# Questions for a Binder on Bacterial Adenylate Kinase

Picture the surface first: a patch of helices, strands and loops on a bacterial adenylate kinase, an enzyme that moves phosphate between adenine nucleotides. Over it lies a small three-helix protein, our binder. Every structure and every binding effect here is computed, not measured, so nobody yet knows whether any of these designs binds.

Target sequence: MMAKVVYVTGAPAAGKSSTVARLREADPTIQIFEYGARLTEMVKARIADVRSQDDIRTHSALLIRPEDIVEMDRRLLEFVDEHRGRRTVLIDSHPVTKESYGFRITAFSTEQIRALNPDEVWVFFAGPQETRRRISEAPGGRPIISEEEARMHTTIQASVAATYGIMAPSPVYLFDTEQDRDTLLLRLQERLR

Starting binder: SEDDEILSILVSILYILKDIYQNGNLSDEEKLGVQEIMIIVMDIHFEILGEEDDDIYQILGLR

A model of the two together, with the target as the first chain:
Amino acid sequence: MMAKVVYVTGAPAAGKSSTVARLREADPTIQIFEYGARLTEMVKARIADVRSQDDIRTHSALLIRPEDIVEMDRRLLEFVDEHRGRRTVLIDSHPVTKESYGFRITAFSTEQIRALNPDEVWVFFAGPQETRRRISEAPGGRPIISEEEARMHTTIQASVAATYGIMAPSPVYLFDTEQDRDTLLLRLQERLR
Amino acid sequence: SEDDEILSILVSILYILKDIYQNGNLSDEEKLGVQEIMIIVMDIHFEILGEEDDDIYQILGLR
Repeated sequence: MMAKVVYVTGAPAAGKSSTVARLREADPTIQIFEYGARLTEMVKARIADVRSQDDIRTHSALLIRPEDIVEMDRRLLEFVDEHRGRRTVLIDSHPVTKESYGFRITAFSTEQIRALNPDEVWVFFAGPQETRRRISEAPGGRPIISEEEARMHTTIQASVAATYGIMAPSPVYLFDTEQDRDTLLLRLQERLR
Repeated sequence: SEDDEILSILVSILYILKDIYQNGNLSDEEKLGVQEIMIIVMDIHFEILGEEDDDIYQILGLR
């Protein structure tokens, strides 16, 4: 078995989190770097520290500072280097955010993607109607989005992933999460063999 | 359910806070306060949900 480094992404309600959870249940040795969760924890710690020092002026302009991104990118590379070749690594990242004006892309640079050197890039997706259905039925309380917004978010995520595939270079696989869950799991496990 | 309604309200609050943070012409002190509230609301959401919701991290503008 050859241990791979895989970059994983997907738009909201694309089925990424549930699919990755099933992978980890089947193989607990899989190492996951959840970029958003780790960045959030770092930001929380920084904000608590600023408040305790009462130094508002040095901190308060940005929720997420460039320094936070630099440090998280360093931790990501360290994580990948620690596990490469020994354990499967999944890098879970969200490069596309819906904003009031439209969408924002905060992608890795060519240098960063090449340093991470992913063996594969995976994009999880669903059709816009299914995305809307999942949001309406999900317990998380997210508001319903239009079919056009769902389609755009999915398409932009796939475009960023394809760009990463060019930069690495690595193959990019787009997985339809509307297919049978057990079949999807087997296909992913086949990729990781 | 009651939990579903609470979760929906919390997400609505997060979007309102994000808009205020980005567009509200806030002082530095006000921005820090909004950041702290966003984090508290997110933590409450995850506690009620019983797990982290990856899609909520997008509100923070993650990569």

What does the target offer? Positive charge, from Lys16, Lys44, Arg51 and Arg142. Nonpolar ground, around Leu39, Ile56, Leu63 and Ile64. And a loop of small residues, Pro139 to Gly141. The binder's helix 1 runs along that loop and up to Leu62 and Leu63, helix 2 crosses from Ile56 to Pro139, and helix 3 with the tail sits over Lys16, Gly36 and Arg142.

Each mutant is built on the best design so far, and its swaps are kept only if it is predicted to do better.

## Glu29 to Tyr, His45 to Phe, Leu62 to Ile

Put Glu29 to Tyr and His45 to Phe on helix 2, and Leu62 to Ile in the tail. Does predicted binding to the target drop? No, it holds about steady, and the starting design stays. Tyr29 gives up Glu29's salt bridge with target Arg51 but still touches Ile56. Phe45 trades contact with Gly140 for Pro139. Ile62 adds Gly36, Leu39 and Thr40 to Leu62's single neighbor, Ile64. Perhaps the new nonpolar contact offsets the lost charge pair.

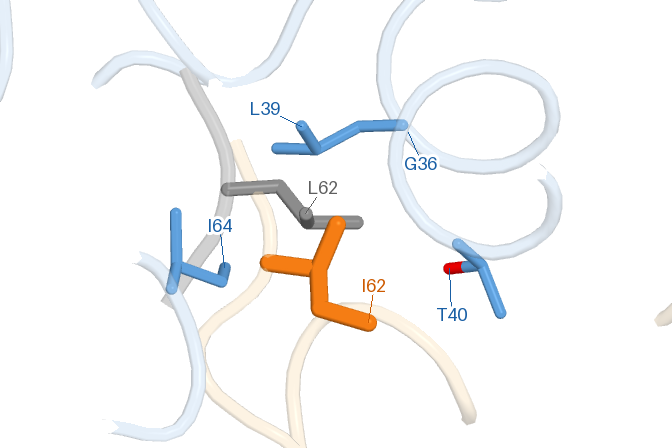
Leu62 to Ile, old side chain gray and new one orange, with target residues Gly36, Leu39, Thr40 and Ile64 in blue. In every panel, a dashed line is a polar contact in that particular model; a bond that most other predictions lack is treated as absent in the text.

## Leu32 to Ile, Leu62 to Ile

Now keep the tail swap, Leu62 to Ile, and pair it with Leu32 to Ile in the middle of helix 2. Does the binder become less sticky toward the target? No, about equally sticky, by prediction, so nothing is carried forward. Leu32 touches target Arg51, Ile56 and His59; Ile32 keeps Ile56 and meets Ser60. Ile62 again gains its three neighbors. The two side chains are nearly the same size and equally nonpolar, which probably explains the small effect.

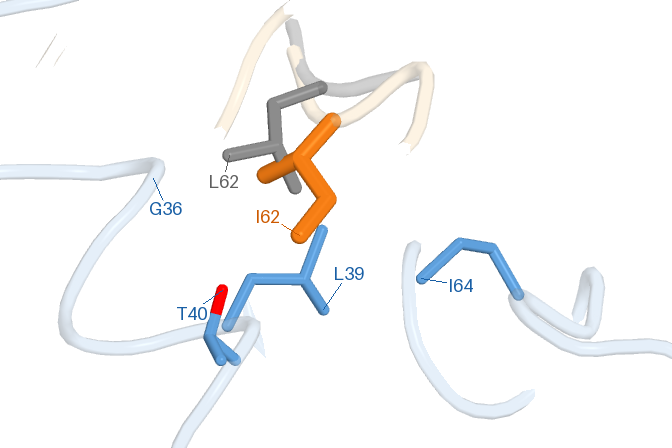
Leu62 to Ile beside target residues Gly36, Leu39, Thr40 and Ile64.

## Asp28 to Glu, Asp54 to His, Tyr57 to Pro

What is your best estimate for Asp28 to Glu at the start of helix 2, with Asp54 to His and Tyr57 to Pro in helix 3: stronger, weaker or preserved binding? Weaker, by this prediction, and the swaps are dropped. Asp28 has no steady partner, but Asp54 pairs with target Lys16, and Tyr57 lies on Gly36, Ala37 and Thr40. The mutant has no reliably modelled interface to compare. A likely reason is proline, which fits poorly inside a helix.

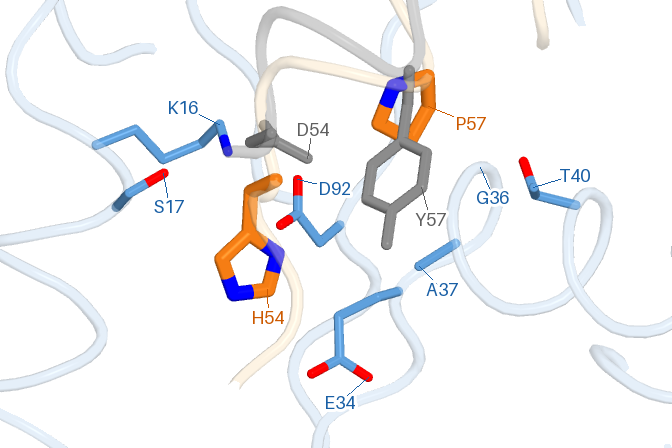
Asp54 to His and Tyr57 to Pro, with target residues including Lys16, Gly36, Ala37, Thr40 and Asp92.

## Asp28 to Leu, Ile39 to Tyr, Glu52 to Leu

Take Asp28 to Leu and Ile39 to Tyr on helix 2, and Glu52 to Leu in the loop after it. Is this mutant a stronger or weaker binder than the best design so far? Neither; it is predicted about on par, and the best stays put. Tyr39 spreads from target Lys44 onto Thr40, Val43 and Ile47. Leu28 and Leu52 make only glancing contact. Asp54 loses its contact with His94, which may offset what Tyr39 gains.

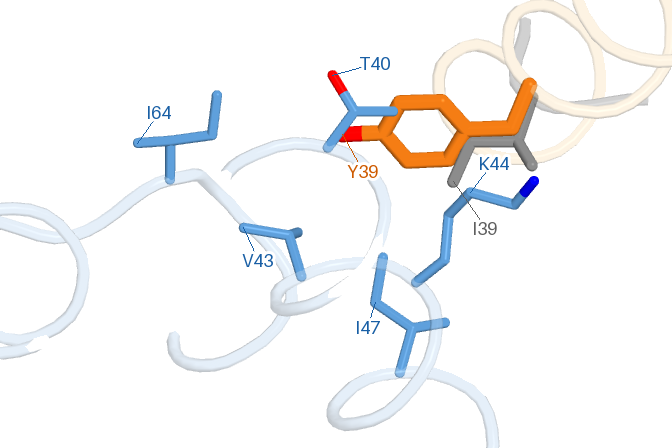
Ile39 to Tyr, with target residues Thr40, Val43, Lys44, Ile47 and Ile64.

## Ser8 to Gly, Lys18 to Gln, Leu60 to Asn

Here are Ser8 to Gly and Lys18 to Gln on helix 1, and Leu60 to Asn at the end of helix 3. Does predicted binding drop? Yes, it drops, and the swaps are set aside. Ser8 and Leu60 only graze the target, at Gly141 and Leu63. Lys18 forms a salt bridge with Glu99, and glutamine carries no charge to replace it. That is a plausible reason, though the model gives no dependable contacts for the mutant and the swaps come together.

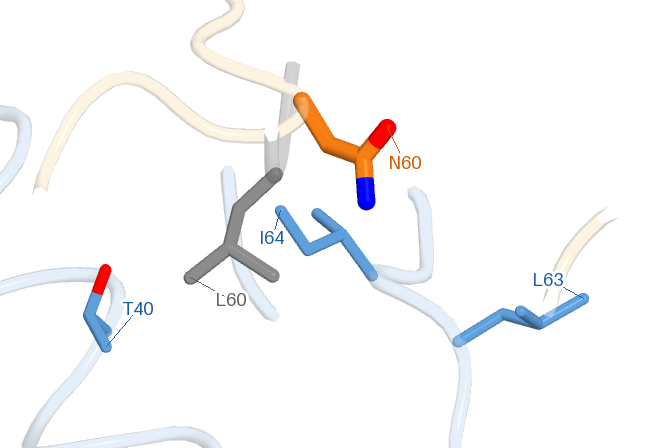
Leu60 to Asn near target residues Thr40, Leu63 and Ile64.

## Leu32 to Met, Glu36 to Asp, Leu62 to Ala

Try Leu32 to Met and Glu36 to Asp, a turn apart on helix 2, plus Leu62 to Ala in the tail. Does the binder turn less sticky? No, it is predicted to be about equally sticky, and the best design so far is unchanged. Met32 touches the target only lightly, at Val50 and Ser60. Asp36 keeps the salt bridge with Arg51 but loses Ile47. Ala62 leaves Ile64 for Tyr35. The preserved charge pair may help here.

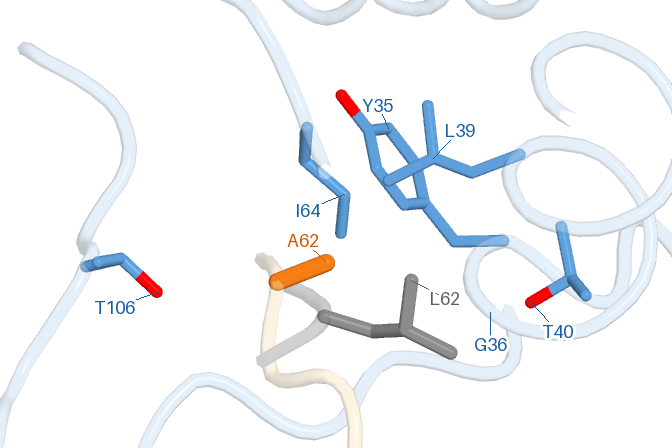
Leu62 to Ala, with target residues including Tyr35, Gly36, Leu39, Ile64 and Thr106.

## Leu32 to Ile, Gln35 to Ala, Leu60 to Met

Consider Leu32 to Ile and Gln35 to Ala on helix 2, with Leu60 to Met at the end of helix 3. Does this mutant strengthen, weaken or preserve binding? It roughly preserves it, by this estimate, and nothing is kept. Gln35 has hydrogen bonds to His59 and to the backbone of Leu62; Ala35 has neither, yet still touches Leu63. Ile32 stays on Ile56, and Met60 grazes Leu63 as leucine does. The contacts alone don't say why losing those hydrogen bonds costs so little.

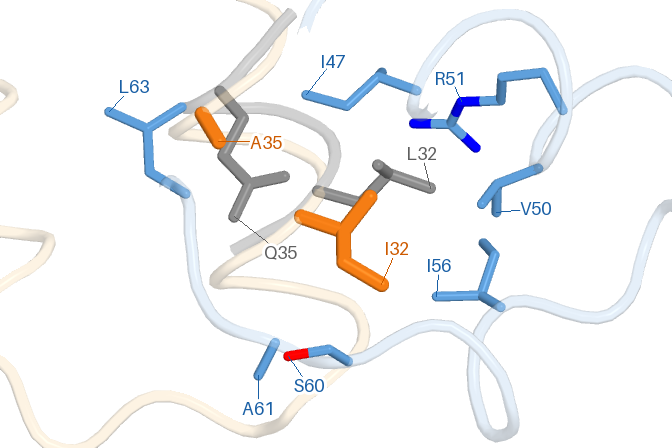
Leu32 to Ile and Gln35 to Ala, with target residues including Ile47, Arg51, Ile56, Ala61 and Leu63.

## Leu7 to Ala, Leu32 to Val

Next, Leu7 to Ala near the start of helix 1 and Leu32 to Val on helix 2. Stronger or weaker than the best design so far? Weaker, by prediction, so both are dropped. Leu7 rests on target Gly140, and Leu32 covers Arg51, Ile56 and His59. The mutant's own contacts can't be read with confidence. Both swaps shorten a nonpolar side chain, so lost coverage is a reasonable guess, with no way to divide the blame.

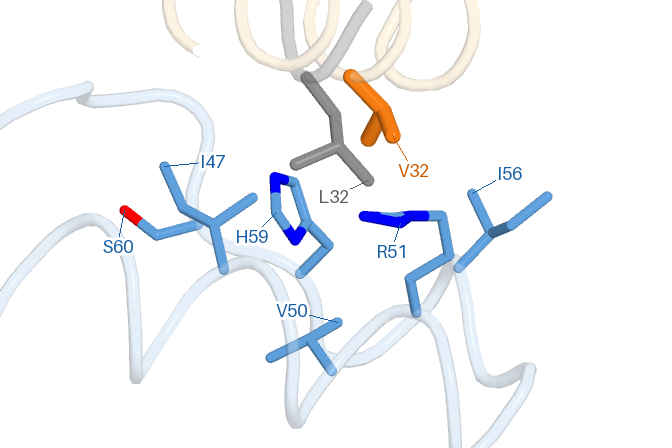
Leu32 to Val, with target residues including Ile47, Arg51, Ile56, His59 and Ser60.

## Leu62 to Met, Arg63 to Gln

Look at the last two residues of the tail: Leu62 to Met and Arg63 to Gln. Does predicted binding drop? No, it climbs, and by a large margin. Both swaps are carried forward in a new best design so far. Met62 reaches target Gly36, Leu39, Thr40, Val43, Leu63 and Ile64, where Leu62 has only Ile64. Gln63 gives up Arg63's salt bridge with Asp73 but keeps Tyr35 and picks up Thr106. Methionine's longer nonpolar side chain may account for part of the gain; the pair is not separated.

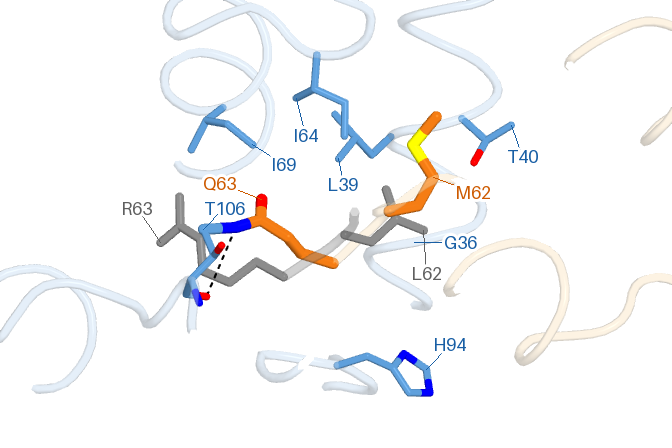
Leu62 to Met and Arg63 to Gln, with target residues including Gly36, Leu39, Thr40, Ile64 and Thr106.

## Gln35 to Met, Gly61 to Phe, Gln63 to Arg

Suppose arginine returns, Gln63 to Arg, together with Gly61 to Phe beside it and Gln35 to Met on helix 2. Is the binder less sticky now? Yes, less sticky, by prediction, and Met62 and Gln63 remain in the best design. Yet Arg63 regains its salt bridge with target Asp73 and adds hydrogen bonds, while Phe61 finds Leu39, Thr40 and Ile64. Met62, meanwhile, loses Gly36 and Leu39. Bulky Phe61 may be crowding it, but the contact list as a whole doesn't explain the fall.

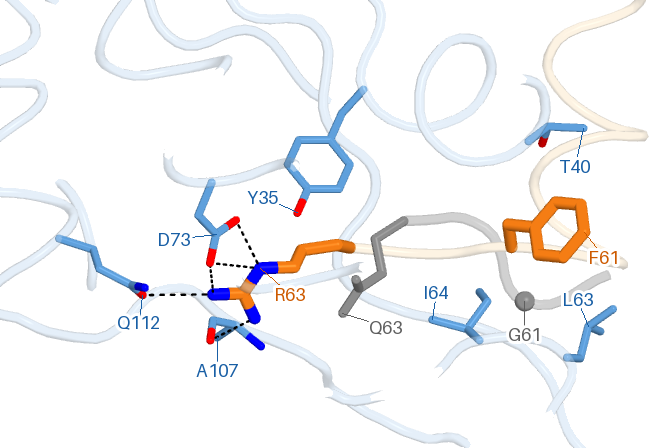
Gln63 to Arg and Gly61 to Phe, with target residues including Tyr35, Thr40, Ile64, Asp73 and Gln112.

## Val11 to Ile, Gln35 to Ala, Ile39 to Leu

Now Val11 to Ile in helix 1, with Gln35 to Ala and Ile39 to Leu one turn apart in helix 2. Best estimate: strengthened, weakened or preserved? Strengthened, by this prediction, and all three swaps join the best design so far. Ile11 brushes Gly140, Gly141 and Pro143. Ala35 loses a hydrogen bond to the backbone of Leu62 but stays against Leu63. Leu39 keeps Lys44 and adds Leu63. That extra nonpolar contact may contribute, though no single swap can claim the gain.

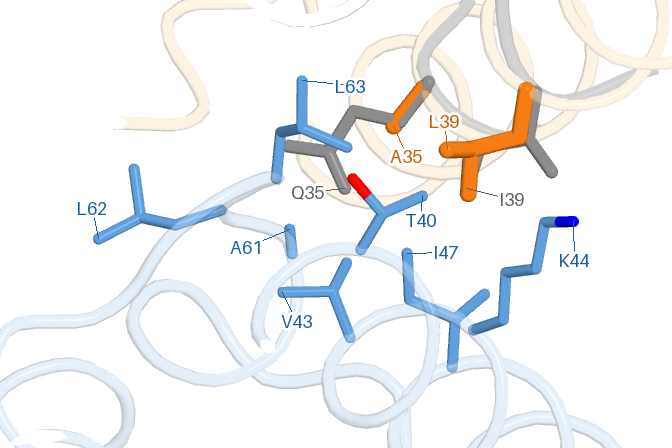
Gln35 to Ala and Ile39 to Leu, with target residues including Thr40, Lys44, Ile47, Leu62 and Leu63.

## Tyr21 to Lys, Met62 to Phe, Gln63 to Leu

What about Tyr21 to Lys near the end of helix 1, with Met62 to Phe and Gln63 to Leu in the tail? Stronger or weaker? Far weaker, by prediction, and none is kept. Tyr21 touches target Leu62 and Leu63 and hydrogen-bonds to the backbone of Leu63; Lys21 finds no steady partner. Phe62 keeps only Leu63 of Met62's six neighbors. Leu63 of the binder touches Leu39, Ile69 and Thr106. A charged lysine probably suits this nonpolar spot badly, but the tail changes too.

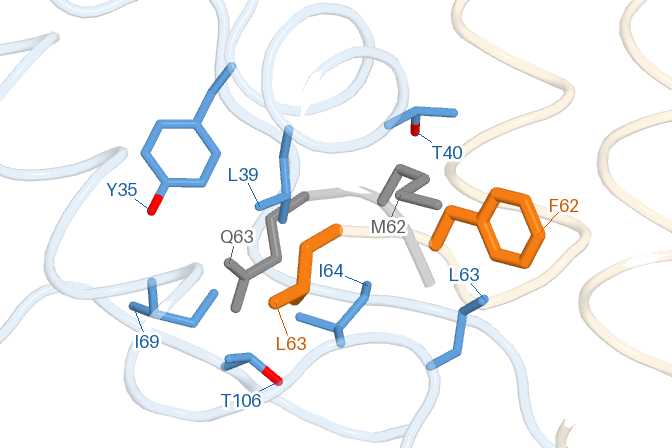
Gln63 to Leu and Met62 to Phe, with target residues including Tyr35, Leu39, Leu63, Ile64 and Thr106.

## Lys31 to Arg, His45 to Tyr, Asp55 to Glu

Change Lys31 to Arg and His45 to Tyr on helix 2, and Asp55 to Glu at the start of helix 3. Does predicted binding drop? No, it climbs, and all three swaps are carried forward. Arg31 stays on target Ala61. Glu55 keeps Pro12 and the salt bridge with Arg142. Tyr45 moves from Gly140 to Pro139 and adds a hydrogen bond to Arg142. That new polar contact is a possible source of the gain, since the other two swaps conserve charge and contacts.

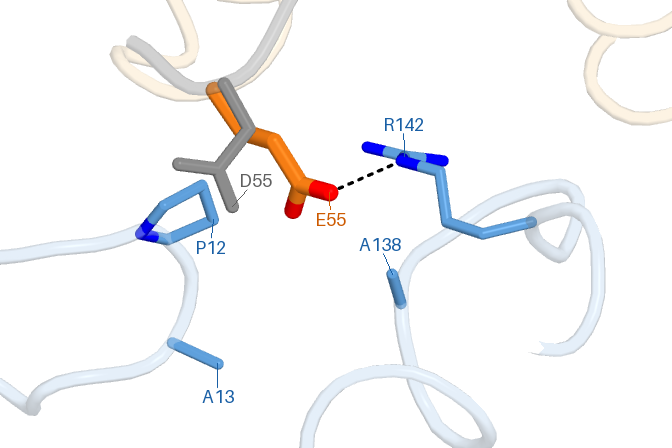
Asp55 to Glu, with target residues Pro12, Ala13, Ala138 and Arg142.

## Glu29 to Phe, Gln58 to Ser, Met62 to Phe

Test Glu29 to Phe on helix 2, Gln58 to Ser in helix 3 and Met62 to Phe in the tail. Does the binder become less sticky? Yes, much less sticky, by prediction, and the swaps are dropped. Phe29 still touches Ile56, and Phe62 keeps all of Met62's neighbors and adds Val43. Ser58, however, loses Pro12 and the hydrogen bond to His94. Serine's shorter side chain may be part of the answer, but the drop looks larger than these contacts explain.

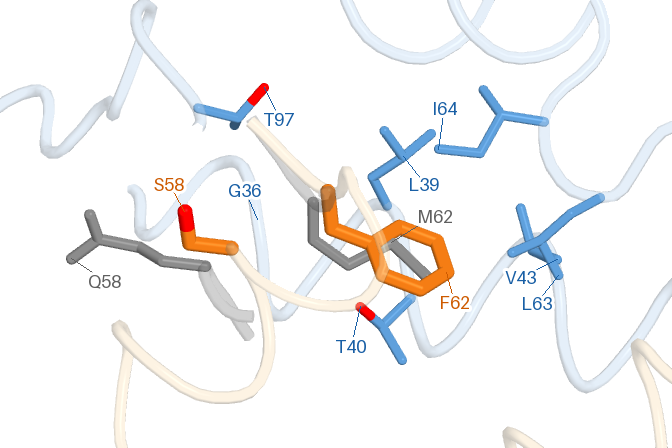
Met62 to Phe and Gln58 to Ser, with target residues including Gly36, Leu39, Thr40, Ile64 and Thr97.

## Gly33 to Glu, Tyr45 to Val, Glu55 to Trp

Take Gly33 to Glu and Tyr45 to Val on helix 2, with Glu55 to Trp in helix 3. Strengthened, weakened or preserved? Much weakened, by this estimate, and the best design so far stands. Val45 has no steady contact, so Pro139 and Arg142 lose what Tyr45 gives them. Trp55 still covers Pro12 but cannot form the salt bridge with Arg142. Glu33 merely grazes Arg51, as glycine does. Losing two partners for Arg142 at once plausibly hurts.

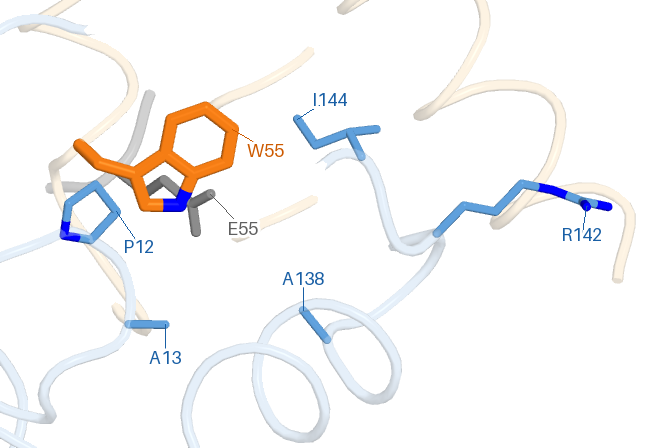
Glu55 to Trp, with target residues Pro12, Ala13, Ala138, Arg142 and Ile144.

## Leu32 to Ala, Ala35 to Glu, Met62 to Ala

Finally, Leu32 to Ala and Ala35 to Glu on helix 2, with Met62 to Ala in the tail. Stronger or weaker than the best design so far? Far weaker, by prediction, and nothing is carried forward. Ala32 loses target Ile47 and Ile56 and touches Ala61 instead. Ala62 keeps only Gly36. Glu35 does gain a hydrogen bond to the backbone of Leu63. The two small alanines probably leave too much nonpolar surface uncovered.

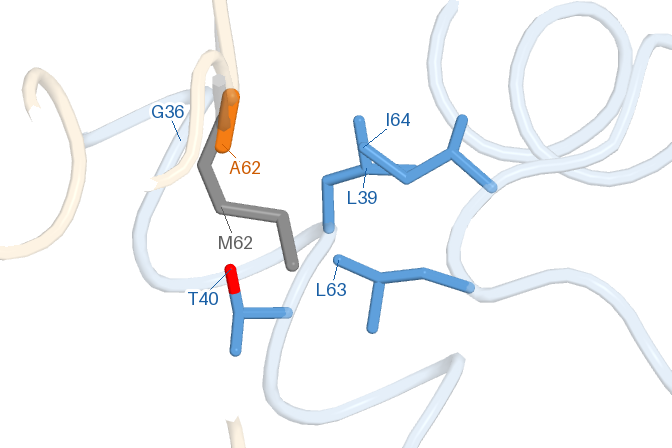
Met62 to Ala, with target residues Gly36, Leu39, Thr40, Leu63 and Ile64.

## The design that stands

The overall best is the mutant that brings in Arg31, Tyr45 and Glu55, on top of Ile11, Ala35, Leu39, Met62 and Gln63. It is predicted to bind far better than the starting design.

Final binder: SEDDEILSILISILYILKDIYQNGNLSDEERLGVAEIMLIVMDIYFEILGEEDDEIYQILGMQ

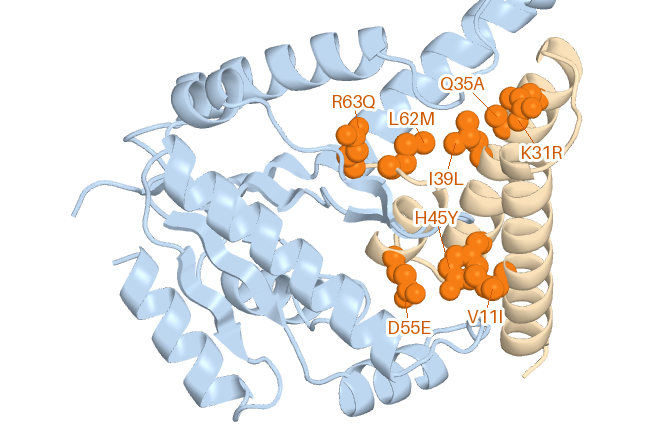
The whole final complex, target pale blue and binder pale orange, with side chains that differ from the start as orange spheres.

## What does this target want?

The predictions favor a tail that covers Gly36, Leu39, Thr40 and Ile64 with a long, flexible nonpolar side chain. Methionine at 62 arrives with the largest gain, while phenylalanine and alanine in its place appear only in much weaker mutants, always in company. Beside it, uncharged, polar glutamine at 63 looks better than arginine or leucine, with the same caution.

Along helix 2, position 32 wants a sizeable nonpolar residue over Ile56: leucine, isoleucine and methionine all pass, while valine and alanine sit in weaker mutants. Position 35 accepts a small alanine against Leu63; methionine and glutamate there come with losses. Position 39 tolerates isoleucine, leucine or tyrosine. At 45, an aromatic residue suits Pro139, and tyrosine also reaches Arg142.

Match the target's charges, too. An acid at 55 pairs with Arg142, an acid at 36 with Arg51, and Asp54 with Lys16. Tyr21, Tyr57 and Gln58 seem worth keeping, since every mutant that changes them is predicted weaker.

What should you avoid? Proline inside helix 3, lysine at 21, and shortened nonpolar side chains at 32 and 62 together. And don't simply count contacts: arginine at 63 makes many, yet the predictions don't favor it.